Designing a minibinder for an EAL domain-containing protein

A phenylalanine stands where a loop runs into a helix on the target, an EAL domain-containing protein from Pseudomonadota. The site around it mixes hydrophobic and polar side chains, and the 69-residue minibinder meets it with two helices. All structures and binding outcomes here come from computation, not measurement.

Target sequence: MPPIRFIPAAERYGLMPLIDRWVVSHAFSVLAQRQAAADSDPIATCAINLSGPTFGDQAFLGFLREQFARFNIPPQQVCFEITETSAIANLGSAMHFIGELKSLGCRFSLDDFGAGMSSFGYLKHLPVDYLKIDGSFVKDMLEDPIDRAMVESINQIGHVMGKLTIAEFVETPEIMQALAEVGVDYAQGYAIARPLPFGHEVRFSAYGEPVPAVFL

Starting binder: PSDEAEMLERAIKILERALEVFRRAAKGEDDSDGDDERGRRKRRFLRKFIAMLEAALEMLKEELREEEE

Predicted complex (target, then binder):
């Protein structure tokens, strides 16, 4: 029986929190190796996606505290990514989960913002640090005025709600320049960082700088 | 303070311009060459995003009125 058949079954039967644990352990192992290698780039941040069921898993918080201690990872090097849909579906659990990990020094990004139909009200109270602008809008923003307007809209909504913004799939210097003109705070993509294995390093620019200074 | 009012004014202006773009695009969708499932999903998202932006603009404009009092 091919291994590929086990992965879809695991997803159907709600085993994603176990996959989230594996990703965290692998990513923290990689971060620990980089600390030992005397990497001179202190702004490196590891982005880790978390699934919705993990917010209600109290054991996962204990697991994370153990992993930070085991690998001696500064929590400031870790940015967890959660989707708007997942946060809204489990809002009370998400607010508690985010609050606990932010008190340790972790950061949070809200992913897929603008794809849902939620009101802005929850965003004022959800303690995420960043809103991610979906790559499907970013990649065509130079040629498609609708995509440009989407990027601009999400950026402004984020800023009035006290969030910083991150653009995904920034593939060219021309897109980077357009994002800077819009006022997007951070960028991710091939033009900034090469694709890496599971638990890969993601770099953000120095906090508080205008977007043109944001390179990973 | 005045920094918040200035930020709200800028955001409202940008969102109103974006909304004009979205409304024109939503009207043109019936004649679009993009009739595949991806294009149809993007147009449905656009119409829903317009409704969300209209509600958000009303909220931001009310916040701006409160800041200017």
């Amino acid at each position: 029986m091919p291994p590929i058949r086990f992965i879809p079954a695991a997803e159907r039967y709600g085993l994603m929190p176990l996959i989230d644990r594996w990703v965290v352990s692998h990513a923290f192992s990689v971060l620990a190796q980089r600390q030992a290698a005397a990497d001179s780039d202190p702004i490196a941040t590891c982005a880790i996606n978390l699934s919705g069921p993990t917010f209600g898993d109290q054991a996962f918080l204990g697991f994370l505290r153990e992993q930070f201690a085991r690998f001696n990872i500064p929590p400031q090097q870790v940015c967890f990514e959660i989707t708007e849909t997942s946060a809204i579906a489990n809002l009370g659990s998400a607010m508690h989960f985010i609050g606990e990990l932010k008190s340790l020094g972790c950061r949070f990004s809200l992913d897929d913002f603008g794809a849902g139909m939620s009101s802005f009200g929850y965003l004022k109270h959800l303690p995420v640090d960043y809103l991610k602008i979906d790559g499907s809008f970013v990649k065509d923003m130079l040629e498609d005025p609708i995509d440009r307007a989407m990027v601009e809209s999400i950026n402004q909504i984020g800023h009035v709600m006290g969030k910083l913004t991150i653009a995904e799939f920034v593939e060219t210097p021309e897109i980077m320049q357009a994002l800077a003109e819009v006022g997007v705070d951070y960028a991710q993509g091939y033009a900034i960082a090469r694709p890496l294995p599971f638990g890969h390093e993601v770099r953000f620019s120095a906090y508080g700088e205008p977007v043109p200074a944001v390179f990973l | 303070p005045s920094d918040e009012a200035e930020m709200l004014e800028r955001a409202i202006k940008i969102l109103e311009r974006a909304l004009e773009v979205f409304r024109r695009a939503a009207k043109g969708e019936d004649d679009s060459d993009g009739d595949d499932e991806r294009g149809r999903r993007k147009r449905r998202f656009l119409r829903k995003f317009i409704a969300m932006l209209e509600a958000a603009l009303e909220m931001l404009k009310e916040e701006l009125r409160e800041e200017e009092e």

Each design is made from, and compared with, the best so far, called the working design. Replacements are always in the binder.

Design 1. Consider Lys48 to Asn, in helix 2. Does it raise, lower, or preserve predicted binding? Result: It raises it. Lys48 lies against the target's Met117, whereas Asn48 has no lasting partner and the binder's Met52 takes up that contact. One methionine may suit another better than a charged lysine does. This becomes the working design.

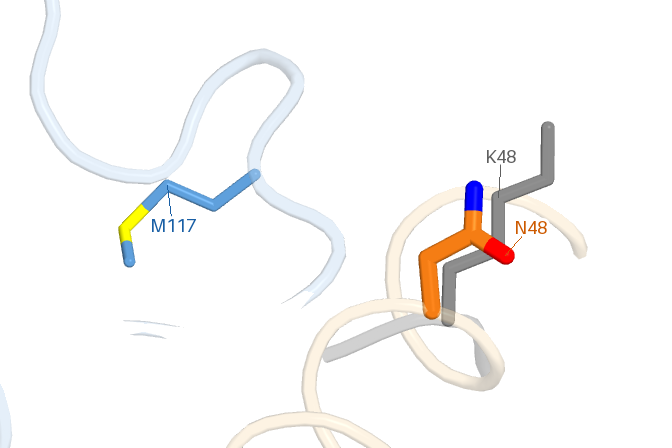
Lys48 to Asn beside target Met117, with the old side chain gray, the new one orange and target residues blue. In every panel, a dashed line is a polar contact in that particular model; the text counts only contacts that most of the models share.

Design 2. How does Phe45 to Leu, in helix 2, fare against the target? Result: It is predicted to fare worse. Phe45 touches the target's Phe137 and Met150, but leucine keeps only Phe137, and some other binder contacts slip. The smaller side chain probably cannot span this hydrophobic patch. Phe45 stays.

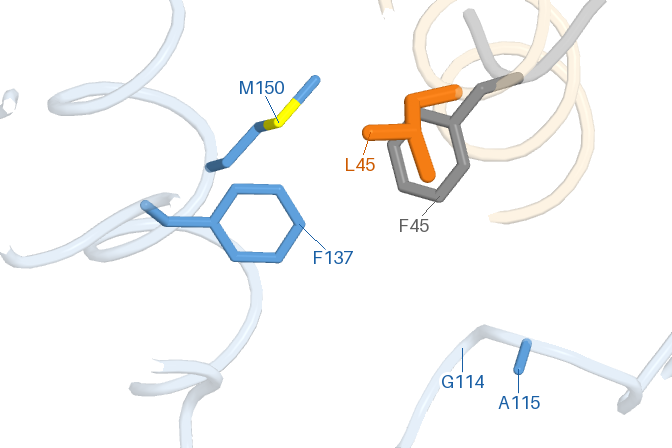
Phe45 to Leu, with target Gly114, Ala115, Phe137 and Met150.

Design 3. What is the likely effect of Lys42 to Leu, Phe49 to Gln and Ala56 to Arg, all in helix 2? Result: Likely a large loss in binding, with no reliable placement on the target. In the working design Lys42 has no stable contact, Phe49 meets the target's Met150, Ser153 and Ile154, and Ala56 meets its Phe120. Polar groups at these largely hydrophobic spots may be the trouble. None is kept.

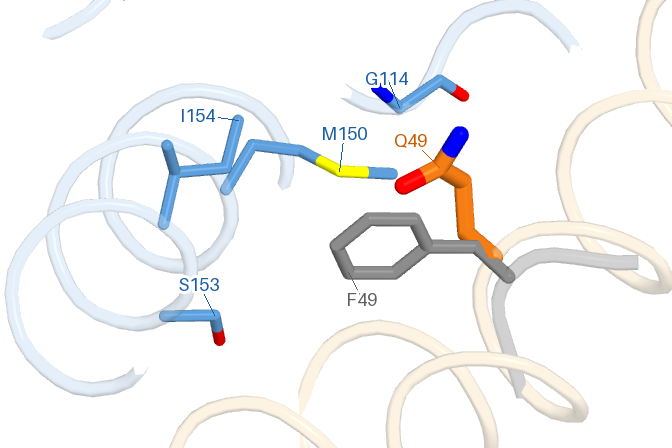
Phe49 to Gln, overlaid on the earlier pose, with target Met150, Ser153 and Ile154.

Design 4. After Met52 to Ile, in helix 2, does the binder attach better? Result: No, it is predicted to attach less well. Met52 rests on the target's Met117, while isoleucine only grazes Gly114 and Ser118. A shorter, branched side chain seems to follow this target loop poorly. Met52 stays.

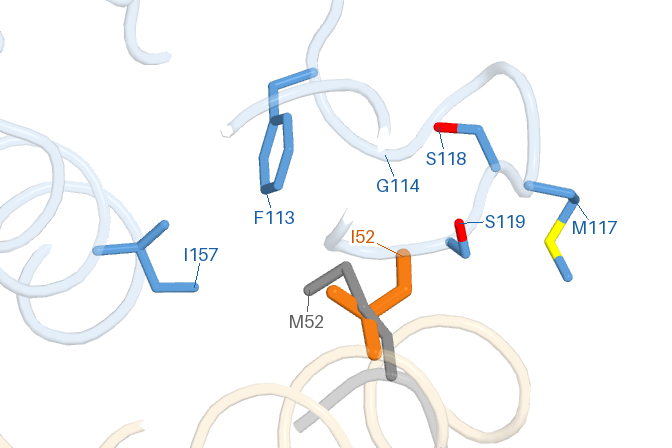
Met52 to Ile, with target Gly114, Met117 and Ser118.

Design 5. How does the Phe49 to Leu variant bind compared with the working design? Result: Far more weakly, by prediction. The ring sits against the target's Met150, Ser153 and Ile154, and with leucine no dependable complex emerges. Being hydrophobic is apparently not enough here, so Phe49 stays.

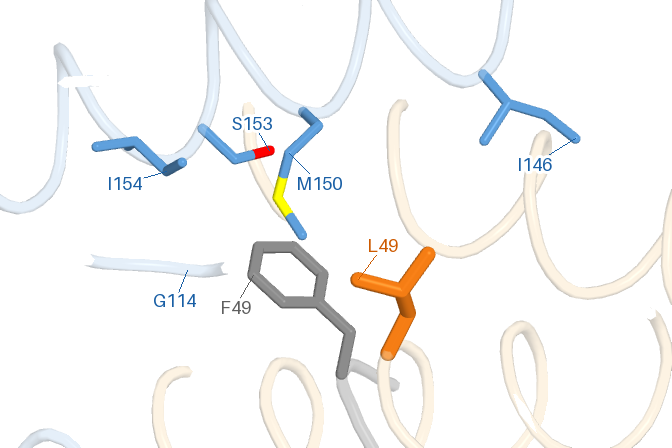
Phe49 to Leu, with target Met150, Ser153 and Ile154.

Design 6. Is Ala25 to Met, in helix 1, beneficial, detrimental, or neutral? Result: Strongly detrimental to predicted binding. Alanine's methyl group nestles against the target's Ile146. There may be no room for a longer side chain, though the variant's position is too uncertain to show a clash. Ala25 stays.

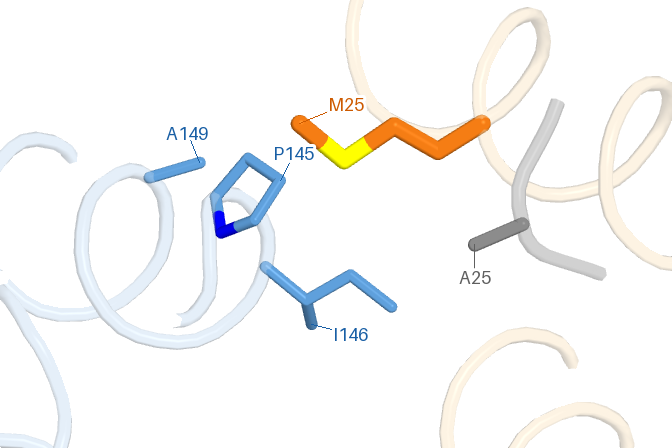
Ala25 to Met, with target Pro145, Ile146 and Ala149.

Design 7. Consider Phe22 to Arg, in helix 1. Does it raise, lower, or preserve predicted binding? Result: It lowers it greatly, leaving no trustworthy bound structure. Phe22 covers the target's Ile146, Ala149 and Met150, a nonpolar patch that probably offers little to a buried charge. Phe22 stays.

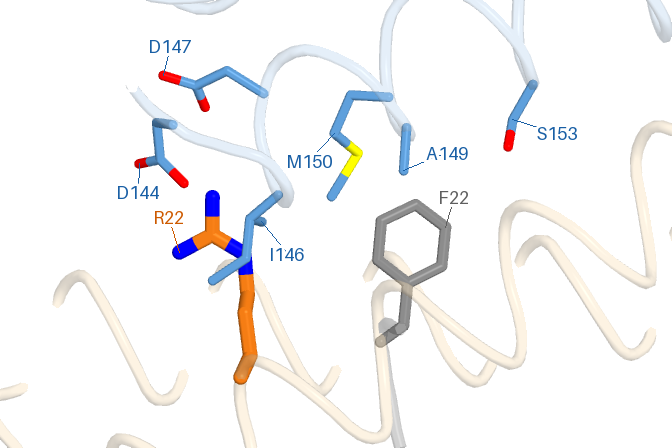
Phe22 to Arg, overlaid on the earlier pose, with target Ile146, Ala149 and Met150.

Design 8. How does the binder fare with Ala25 to Ile, Leu53 to Gly and Glu63 to Asp? Result: It is predicted to fare far worse and cannot be placed reliably. Beforehand, Ala25 touches the target's Ile146, while in helix 2 Leu53 brushes its Ser153 and Ile157 and Glu63 forms a salt bridge with its Lys124. Crowding by isoleucine, a helix loosened by glycine and aspartate's shorter reach could each contribute. All are dropped.

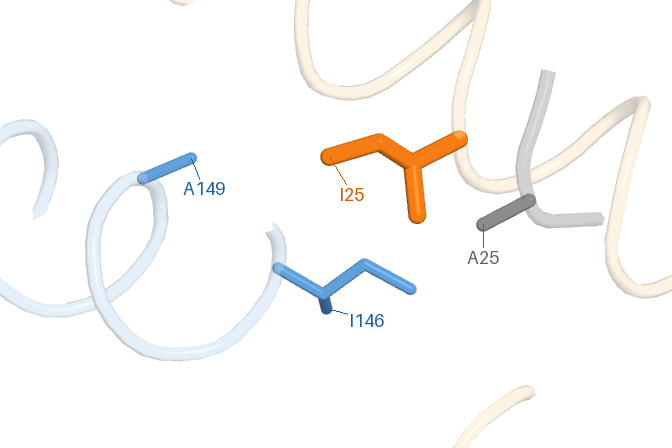
Ala25 to Ile, with target Ile146 and Ala149.

Design 9. What is the likely effect of Glu4 to Arg in helix 1, with Ala55 to Glu and Glu66 to Ile in helix 2? Result: Likely a gain in binding. None of the old residues holds a steady contact. Now Arg4 hydrogen-bonds to the backbone of the target's Val160, and Glu55 lies against its Phe120 and hydrogen-bonds to that residue's backbone. Ile66 remains free.

The binder's Phe45 and Phe49 also reach the target loop at Gly114. Met52 leaves the target's Met117 and now sits among its Phe113, Ser118, Ser119, Phe120 and Ile157, while Glu63 loses its salt bridge. The new hydrogen bonds plausibly help, but no replacement is tested alone. All three enter the working design.

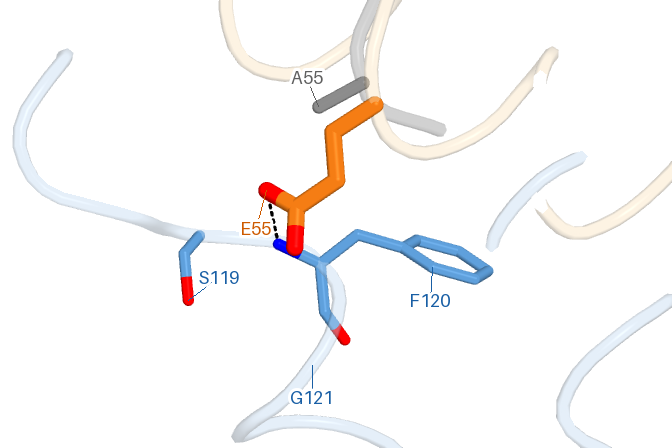
Ala55 to Glu, with target Ser119, Phe120 and Gly121.

Design 10. After Phe49 to Met, does the binder attach better? Result: No, it is expected to attach less well. Methionine keeps the target's Met150 but gives up Gly114 and Ser153, and the binder's Met52 also loses some packing. A flexible chain seems only a partial substitute for the flat ring. Phe49 stays.

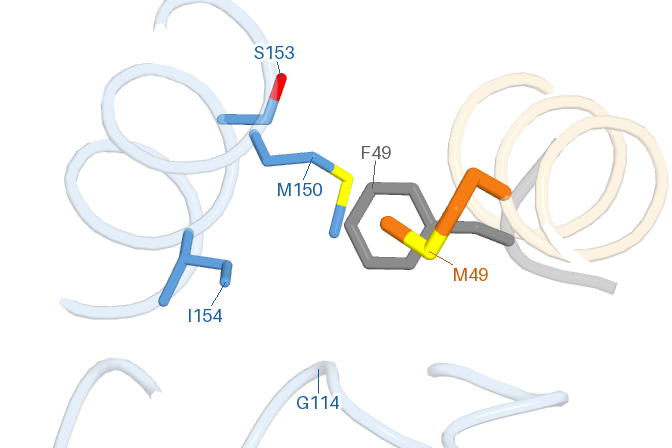
Phe49 to Met, with target Gly114, Met150 and Ser153.

Design 11. How does the variant with Arg10 to Leu, Phe22 to Tyr and Leu60 to Glu bind? Result: Far more weakly in the prediction, with no convincing complex. Arg10, in helix 1, only skims the target's Gln156, but Phe22 covers the patch around its Ala149, and Leu60, in helix 2, meets its Val160. A hydroxyl or a charge on these nonpolar surfaces may be costly. None is kept.

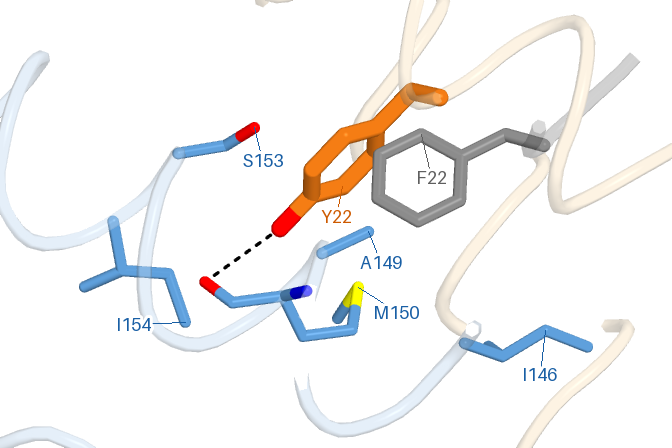
Phe22 to Tyr, with target Ile146, Ala149 and Met150.

Design 12. Are Arg10 to Gly, Ala11 to Ser and Ala56 to Trp together beneficial, detrimental, or neutral? Result: Detrimental, as modelled. In helix 1, Gly10 loses a light touch on the target's Gln156, and Ser11 hydrogen-bonds to it where alanine simply packs. Trp56 extends beyond the target's Phe120 to Leu123, Ile157 and Met161, but the binder's Phe49 and Met52 lose contacts. Tryptophan may displace its neighbours, or glycine may weaken the helix. All are dropped.

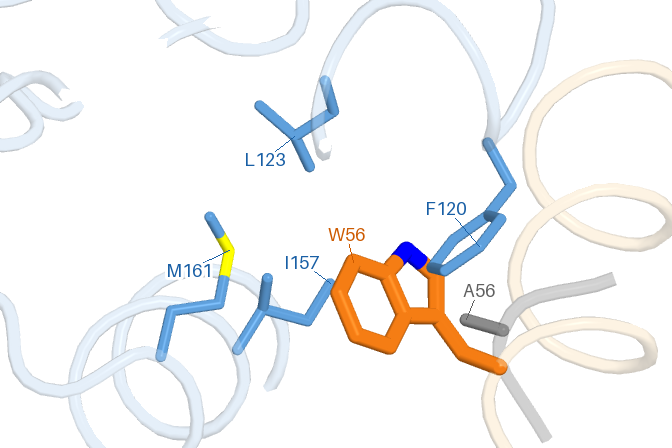
Ala56 to Trp, with target Phe120, Leu123, Ile157 and Met161.

Design 13. Consider Asp35 to Asn, in the binder's loop. Does it raise, lower, or preserve predicted binding? Result: It roughly preserves it. Neither residue engages the target steadily, so the charge probably matters little. The working design keeps Asp35.

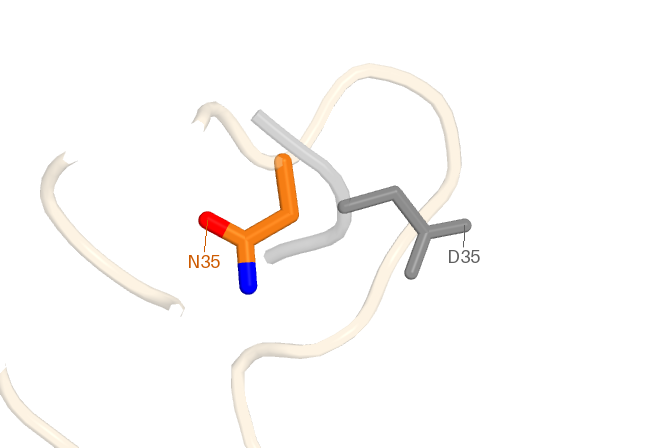
Asp35 to Asn, with the old binder overlaid on the new pose and no target residue near enough to draw.

Design 14. How does the binder fare with Ala18 to Gln, Met52 to Ser and Ala56 to His? Result: It is predicted to fare worse. In helix 1, where alanine makes only glancing contact, Gln18 leans on the target's Ala149 and hydrogen-bonds to its Glu152. His56 and Ser52 both keep the target's Phe120, and Ser52 bonds to its Ser118 backbone but no longer reaches Phe113, Ser119 or Ile157. The added polar contacts may not repay that lost packing. None is kept.

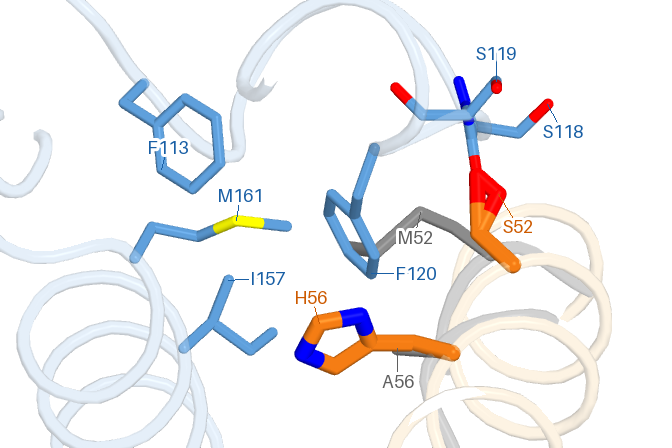
Met52 to Ser and Ala56 to His, with target Phe113, Ser118, Phe120 and Ile157.

Design 15. What is the likely effect of Ala11 to Arg, Lys13 to Arg and Met52 to Ile? Result: Likely a large loss in binding. Arg11 trades alanine's close fit on the target's Gln156 for faint contacts, and the binder's Arg4 and Met7 let go of the target's Val160. Position 13 remains unengaged, and Ile52 retains only the target's Phe120. Isoleucine's poor showing in design 4 suggests it contributes, perhaps alongside crowding by Arg11. All are dropped.

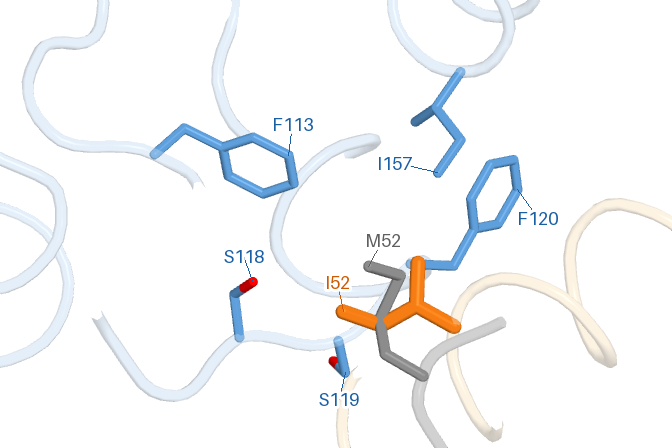
Met52 to Ile, with target Phe113, Phe120 and Ile157.

Design 16. After Met7 to Leu, Lys13 to Arg and Ala56 to Val, does the binder attach better? Result: No, predicted binding is about as before. Leu7 keeps the target's Val160 and adds His159, Val56 keeps its Phe120, and position 13 still has no partner. Phe49 and Met52 shed some contacts, so gains and losses may cancel. The working design is unchanged.

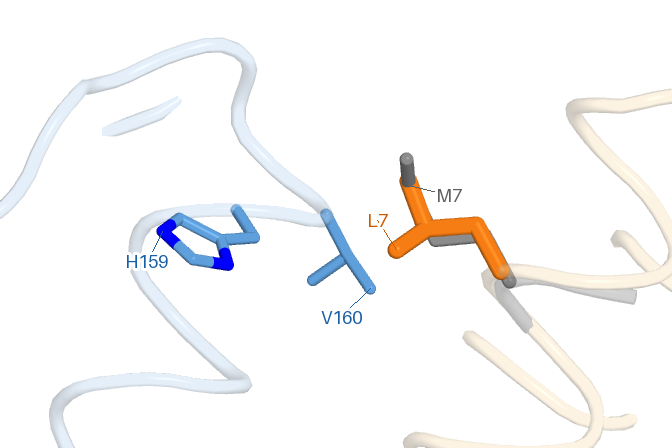
Met7 to Leu, with target His159 and Val160.

Design 17. How does the variant with Ala11 to Leu, Leu15 to Ala and Phe49 to Tyr bind? Result: Far more weakly, as computed, and in a shifted position. Position 11 moves from the target's Gln156 to its Phe120, Val160 and Met161, while Ala15, also in helix 1, loses leucine's hold on Ser153 and Ile157. Tyr49 keeps the target's Met150 and hydrogen-bonds to its Ser153. Redistributed bulk may tip the helices out of their fit, though no single cause is isolated. None is kept.

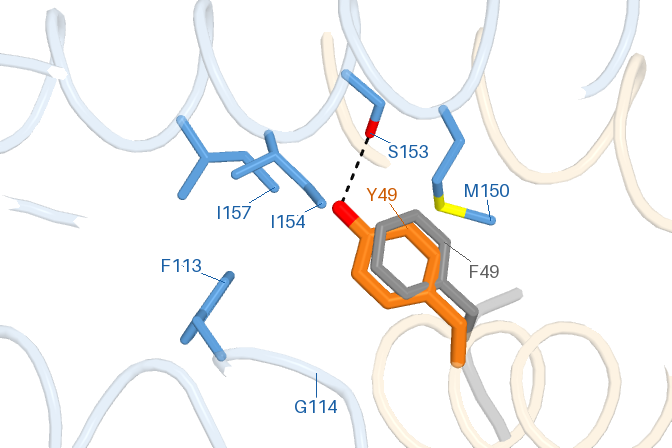
Phe49 to Tyr, with target Phe113, Met150, Ser153 and Ile154.

Design 18. Are Phe22 to Glu, Met52 to Tyr and Ala56 to Ser together beneficial, detrimental, or neutral? Result: Strongly detrimental in the prediction, with no credible bound arrangement. The old residues cover the target's hydrophobic surfaces around Met150, Phe113 and Phe120. Each replacement adds polarity and tyrosine also adds bulk, any of which could spoil the fit. All are dropped.

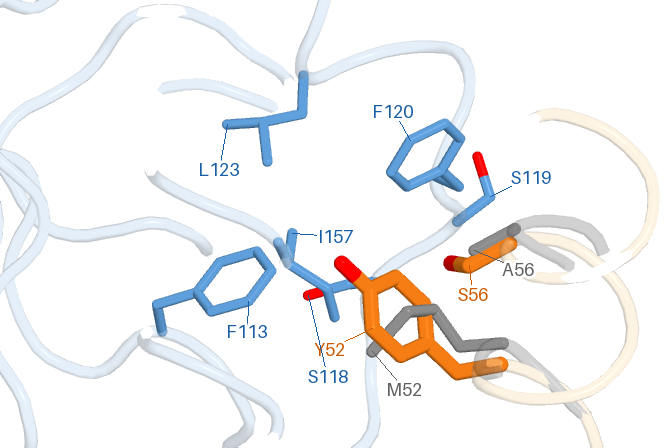
Met52 to Tyr and Ala56 to Ser, overlaid on the earlier pose, with target Phe113, Phe120 and Ile157.

The best overall is design 9, which carries Glu4 to Arg, Lys48 to Asn, Ala55 to Glu and Glu66 to Ile. It is predicted to bind far better than the start, with a confidently modelled interface.

Final binder: PSDRAEMLERAIKILERALEVFRRAAKGEDDSDGDDERGRRKRRFLRNFIAMLEEALEMLKEELRIEEE

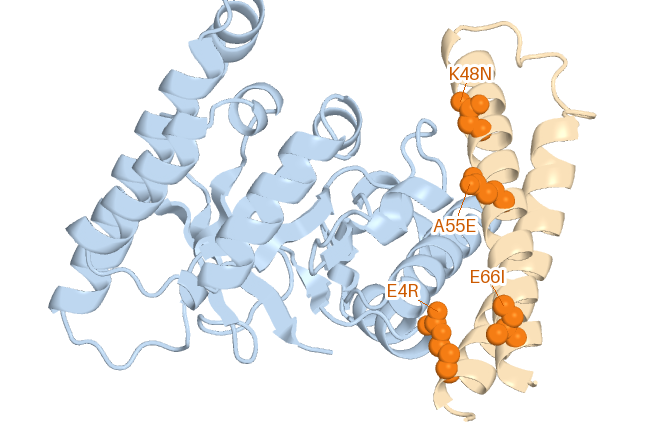
The final complex, with the target pale blue, the binder pale orange and side chains that differ from the start as orange spheres.

What does this target want from a binder? The predictions favor a hydrophobic centre, with binder phenylalanines at 22, 45 and 49 around the target's Met150, Leu15 against its Ile157, and a flexible Met52 reaching its Phe113 and Phe120. They favor alanine at binder position 25, a small nonpolar residue at 56, and asparagine over lysine at 48. Arg4 and Glu55, which hydrogen-bond to the target's backbone, are favored as a group with Ile66.

The predictions disfavor trading the rings at 45 or 49 for non-aromatic side chains, placing a charge at 22, enlarging 25, or putting a branched isoleucine at 52. Nor do they reward extra hydrogen bonds in designs that give up central packing.